Our target was a helix-turn-helix domain from Pseudomonadota: MNMPTFFDRKEAARRLTEQGLKVSPATLGKWAVHGGGPVYQIFGNKAVYTEDALSAWAEAKLSTPRRSTSEVA

The starting nanobody, numbered sequentially rather than by an antibody scheme, was: QVQLVESGGGMVQPGGSLRLSCAASGFTFSSYDMSWVRRAPGKGPEWVSTIDSSGGSTNYADSVKGRFTISRDNAKNTLYLQMNSLKPEDTALYYCAAVNSGGSRIHWGQGTQVTVSS

Predicted structure:
């Protein structure tokens, strides 16, 4: 059984930004409270992300750039 | 080569104790927050405990607070988990993991089996 690699907010934001989605650690934090961001887990007091969760979220955001605003909502 | 190697698992009766170790090599261990994560048969990973890079701050899942103690020895590149008052529900494969915040990506170890049975 393979365990996923875990990233904190800083590294998660860096990886998303490298993919063209300008995302700060603060933005990930706001989304963790309000929704709309990648799936995360809590390790103690720290939100952590897996590579699969970041990739799935990024792919969803980038795969429909020409669609209507209603599809983004 | 980056490696995390867990050891110290085994079979123990309820109420017993075990001490897990995780030997780290190939990266700057003292720069990383470290966690124990466990996986019971047929279940997803469950976070157990985290210790910050200096060893000054620890956090525990509610299910293990008061029974488990995480520690580290940065001079020996080793992470520990002292498990006391073990219960059957603690049965799992226990993994040592780094929380990646930049720099080299560090993957999980192979795990060590803990089995608590009456």

Every structure and binding effect here was predicted by computation, not measured.

The first variant, T50->P + A98->D + R105->K, left the binder's predicted hold on the target looser than at the start. Position 50 lay in CDR2, the other two in CDR3. Neither binder could be placed reliably on the target, so contacts offered no explanation. The starting sequence remained our working design.

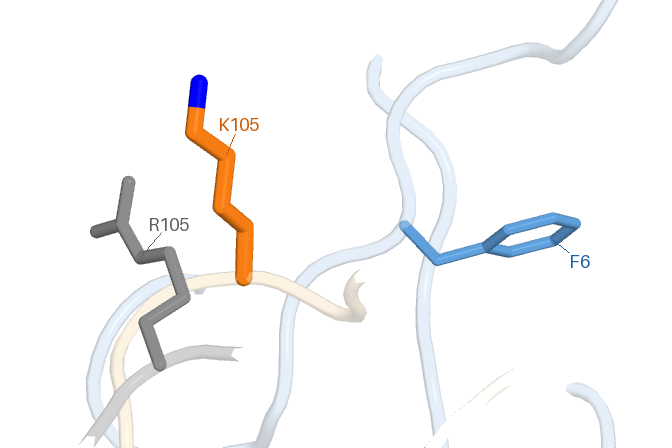
R105->K near target F6, with the old binder overlaid on the new pose, the old side chain gray, the new one orange and the target's residues blue. Only one of the repeated predictions is pictured each time, with dashes for its possible hydrogen bonds; some don't hold up in repeat predictions, and the text doesn't count them.

When we introduced V99->W + N100->D + I106->Y, all in CDR3, what we saw was far tighter predicted binding. A credible complex emerged, with W99 resting against the target's D8 and K46, and Y106 against its F6 and F43. D100 made no lasting contact. The aromatic rings plausibly supplied packing surface that valine and isoleucine lacked, although no single replacement could take the credit. All three entered the working design.

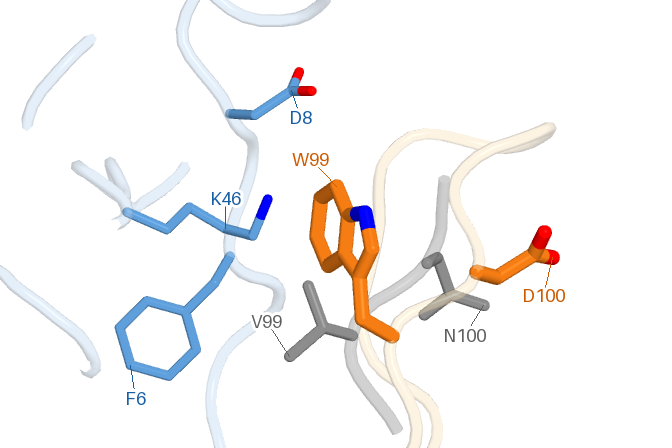
V99->W and N100->D with target F6, D8 and K46, the old binder overlaid on the new pose.

Applied to the working design, S104->D + R105->M + Y106->F strongly disfavored binding in the model. S104 had grazed the target's F6 and D8, R105 had lacked a steady partner, and Y106 had met the target's F6 and F43. Now the binder's placement became uncertain. An aspartate near target D8 might have been repelled, but the other replacements could have mattered as much.

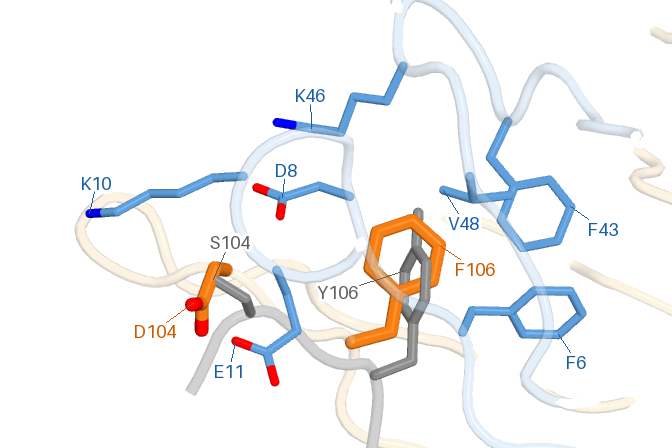
Y106->F and S104->D with target F6, D8, E11 and F43.

The W99->Y + S104->I + R105->L variant was predicted to lose affinity. It shrank the ring that had lain against target D8 and K46, and made two polar CDR3 positions hydrophobic. With no dependable arrangement of the complex, we could not trace the loss to a contact, and the working design stood.

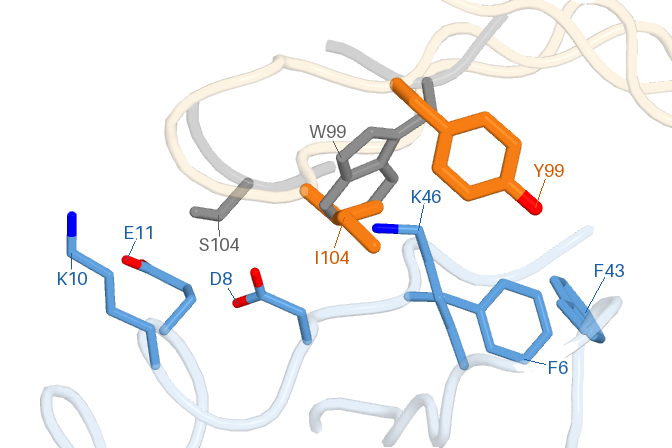
S104->I and W99->Y with target F6, D8 and K46.

Next we evaluated S104->Y + Y106->L, and this binder was computed to bind more weakly than the working design. Y104 reached the target's E11 and formed a backbone hydrogen bond with its D8. L106 still touched target F6 and F43, adding a backbone hydrogen bond to F6, and further contacts appeared elsewhere. These gains did not explain the decline, though perhaps leucine fitted the phenylalanines less well than a flat ring had.

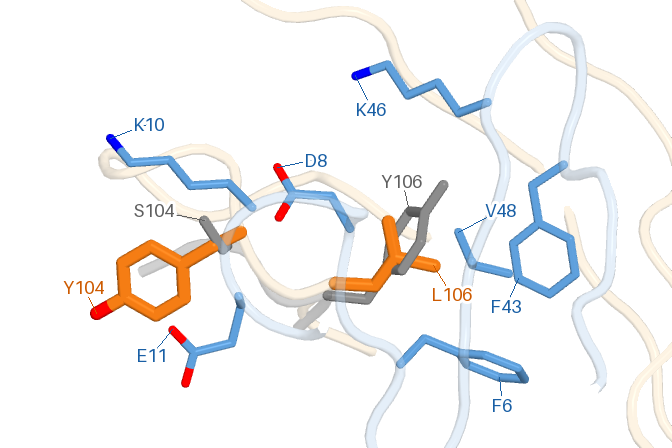
S104->Y and Y106->L with target F6, D8, E11 and F43.

The W99->Y variant, with nothing else changed, showed reduced predicted binding. Tyrosine still lay against the target's D8 and K46 and even hydrogen-bonded to D8. Meanwhile, the binder's R105 settled against target T5 and F7, but near the like-charged R15. One reading was that tryptophan's broader ring was worth more here than a hydrogen bond, so W99 stayed.

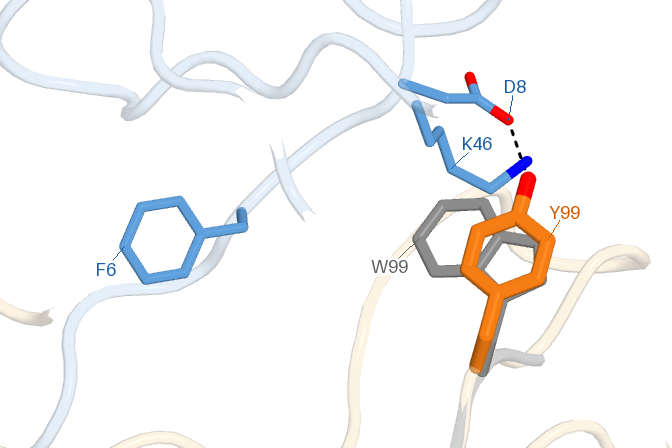
W99->Y with target F6, D8 and K46.

G102->S + S104->R left the modelled hold tighter than that of the working design. CDR3 position 102 had no consistent partner before or after. At 104, where serine had only brushed the surface, arginine lay along the target's D8 and K10 and formed a salt bridge with D8. That attraction plausibly outweighed the nearby positive charge of K10, though a contribution from S102 could not be excluded. Both replacements were carried forward.

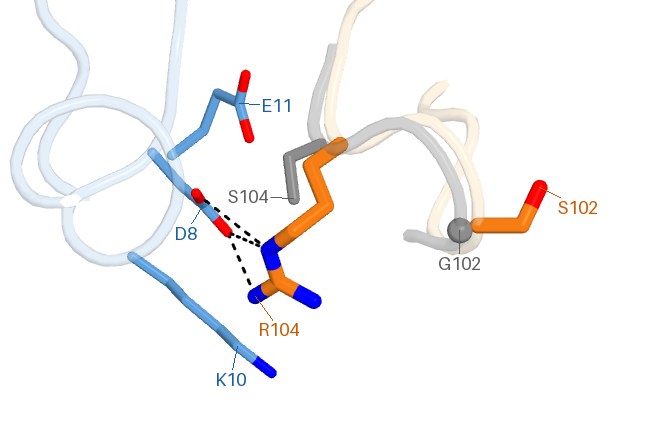
S104->R and G102->S with target D8, K10 and E11.

On introducing W99->E + Y106->F, we saw much looser predicted binding. The packing of W99 against target D8 and K46, and of Y106 against target F6 and F43, gave way to a poorly defined complex. Glutamate removed a large ring and could have repelled D8, while phenylalanine removed only a hydroxyl. The former looked more disruptive, but this pair could not establish that.

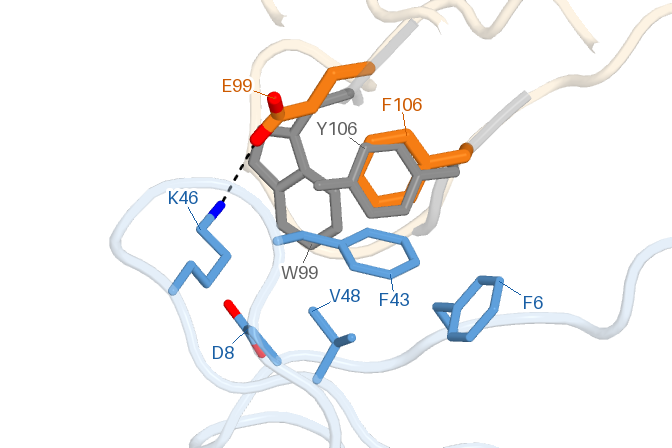
Y106->F and W99->E with target F6, D8, F43 and K46.

Made in the working design, N59->Q + W99->H + Y106->M heavily disfavored computed binding. N59, in CDR2, had merely skimmed the target's G44 and N45, whereas the other replacements exchanged well-engaged aromatics for a smaller ring and a flexible chain. Lost packing was a reasonable guess, but there was no trustworthy structure to confirm it.

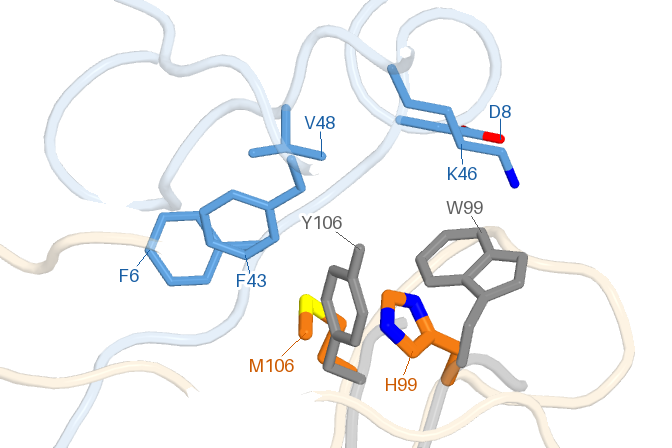
Y106->M and W99->H with target F6, D8, F43 and K46.

The N59->Q + R104->Y + Y106->V variant was expected to lose a great deal of affinity. Q59 engaged target G44 and hydrogen-bonded to the backbone of N45. However, Y104 touched target E11 instead of pairing with D8, and the binder's W99 also left D8, meeting F6. V106 held on to target F6, adding a backbone hydrogen bond, but no longer reached F43. The new contacts apparently could not repay those losses.

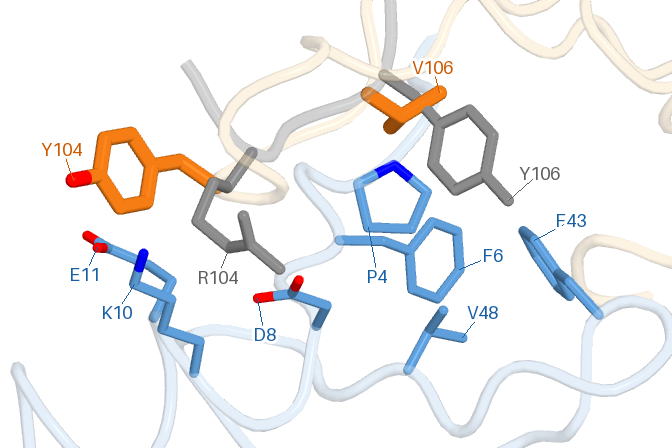
R104->Y and Y106->V with target F6, D8, E11 and F43.

We then evaluated N59->S + W99->Y, which was modelled as binding far more weakly than the working design. S59 made only glancing contact with target G44. Y99 again hydrogen-bonded to target D8, while the binder's R104 lost its salt bridge to that same residue and leaned against target E11. Tyrosine may have competed with arginine for the carboxylate, though the effect of S59 was not separated out.

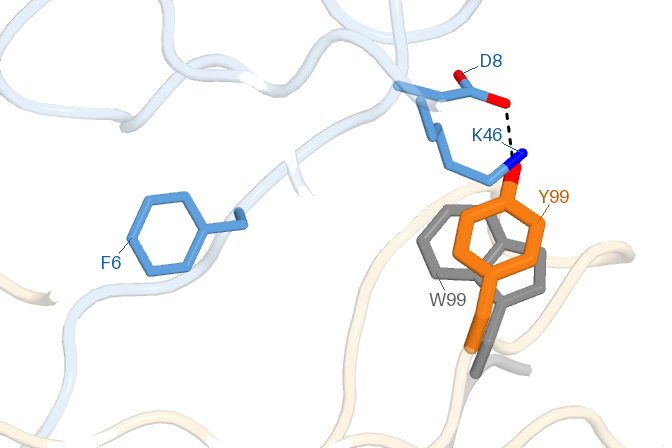
W99->Y with target F6, D8 and K46.

The G103->L variant showed improved binding in the prediction. Neither glycine nor leucine at this CDR3 position touched the target consistently, so the benefit seemed indirect. The binder's R105 gained packing against target T5 and F7, and its framework R39 against target M1. Leucine allows the backbone less freedom than glycine, and may have steadied a useful loop shape. L103 joined the working design.

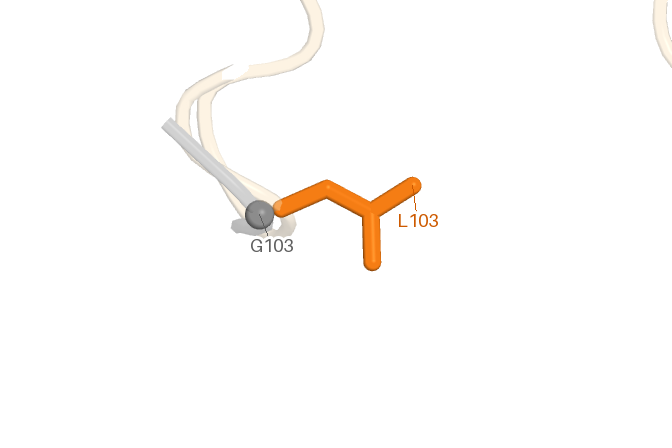
G103->L, with no target residue near enough to draw.

Y106->W left the predicted grip on the target much looser. Tyrosine had contacted the target's F6 and F43, whereas tryptophan met F43 and V48 and gave up F6. The binder's R39 also came away from target M1. The larger ring seemingly could not fit against both phenylalanines, so being aromatic was not enough, and we kept tyrosine.

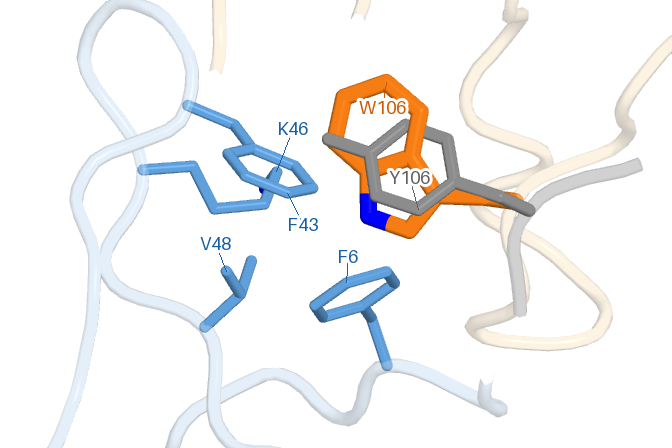
Y106->W with target F6, F43, K46 and V48.

When we introduced R104->W, the computed binding was far looser. Tryptophan spread over the target's D8, K10 and E11 but could not form the salt bridge with D8, and the binder's R105 lost its packing against target F7. Relief from like charges near target K10 and R15 did not compensate. This single replacement suggested that charge pairing at 104 mattered more than covering surface.

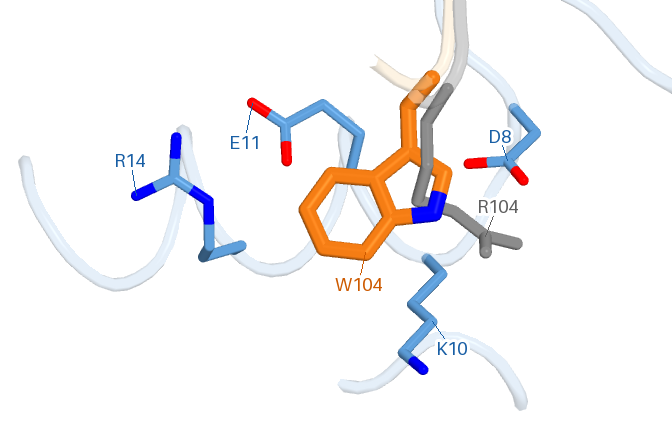
R104->W with target D8, K10, E11 and R14.

Applied to the working design, R104->S + Y106->V sharply disfavored predicted binding. It removed both the charge that had paired with target D8 and the ring that had met target F6 and F43. No reliable binding position remained. That fitted the earlier results at these sites, although we could not divide the loss between them.

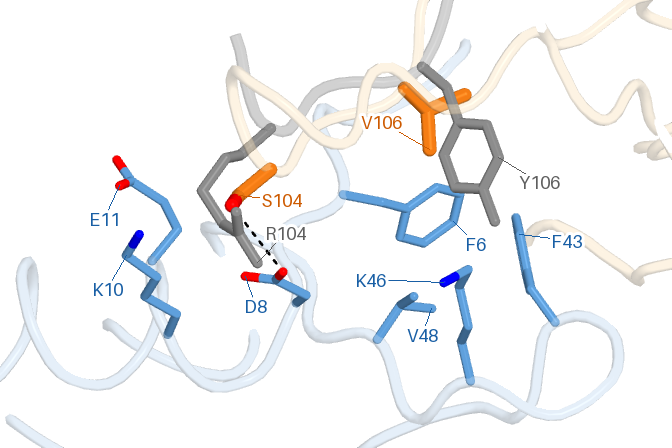
R104->S and Y106->V with target F6, D8, K10 and F43.

The T50->E + R105->F variant was predicted to keep roughly the affinity of the working design. E50, like the threonine before it, only brushed the target around G44. F105 preserved the packing against target T5 and F7, shedding both a salt bridge with E11 and a like-charge approach to R15. CDR3 gained backbone hydrogen bonds, while the framework lost contacts with target N2, M3 and P4. These changes may have cancelled out, and the variant was not adopted.

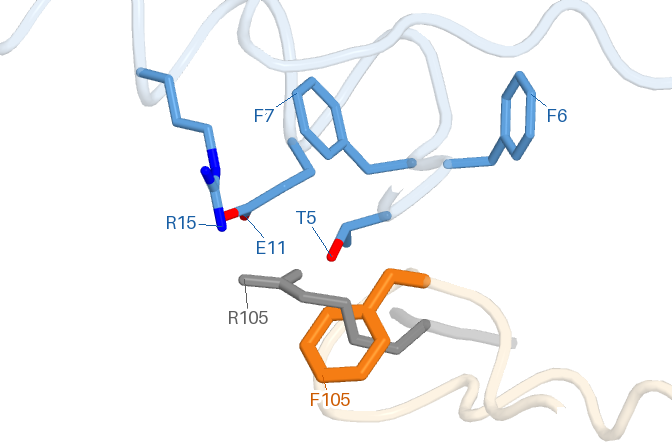
R105->F with target T5, F7, E11 and R15.

The best design overall therefore carried V99->W + N100->D + G102->S + G103->L + S104->R + I106->Y. It was predicted to bind far better than the start, with moderate confidence in its interface.

Its sequence was: QVQLVESGGGMVQPGGSLRLSCAASGFTFSSYDMSWVRRAPGKGPEWVSTIDSSGGSTNYADSVKGRFTISRDNAKNTLYLQMNSLKPEDTALYYCAAWDSSLRRYHWGQGTQVTVSS

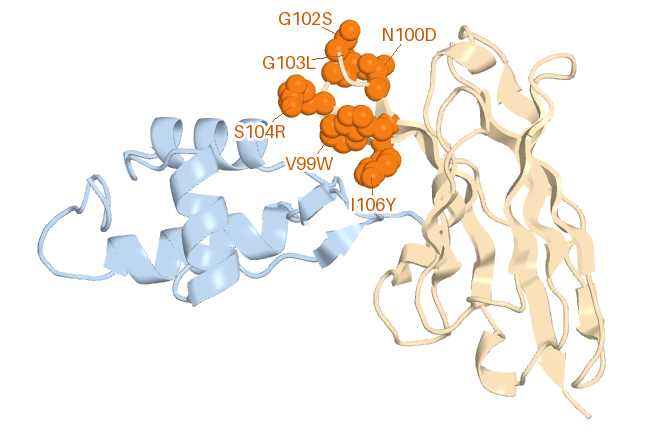
The whole final complex, with the target pale blue, the binder pale orange and side chains that differ from the start as orange spheres.

So what did this target want from a binder? The predictions favored tryptophan at 99 against the target's D8 and K46, arginine at 104 paired with D8, and tyrosine at 106 against F6 and F43. They also preferred leucine to glycine at 103, probably for loop shape. Position 105 appeared more tolerant, since arginine and phenylalanine both covered target T5 and F7.

The framework carried the rest of the modelled interface, though it was never varied. The binder's V37, R39, P45, L93, Y95 and W108 gave the target's N-terminal stretch a largely hydrophobic surface, while its W47 met target F43 and G44.

The predictions argued against tyrosine at 99 and against tryptophan at 104 or 106. Other departures from W99 or Y106, and acidic or hydrophobic residues at 104, also fared poorly, but only ever in combination. Above all, they favored keeping the well-fitted rings and the salt bridge to target D8 over trading them for extra hydrogen bonds.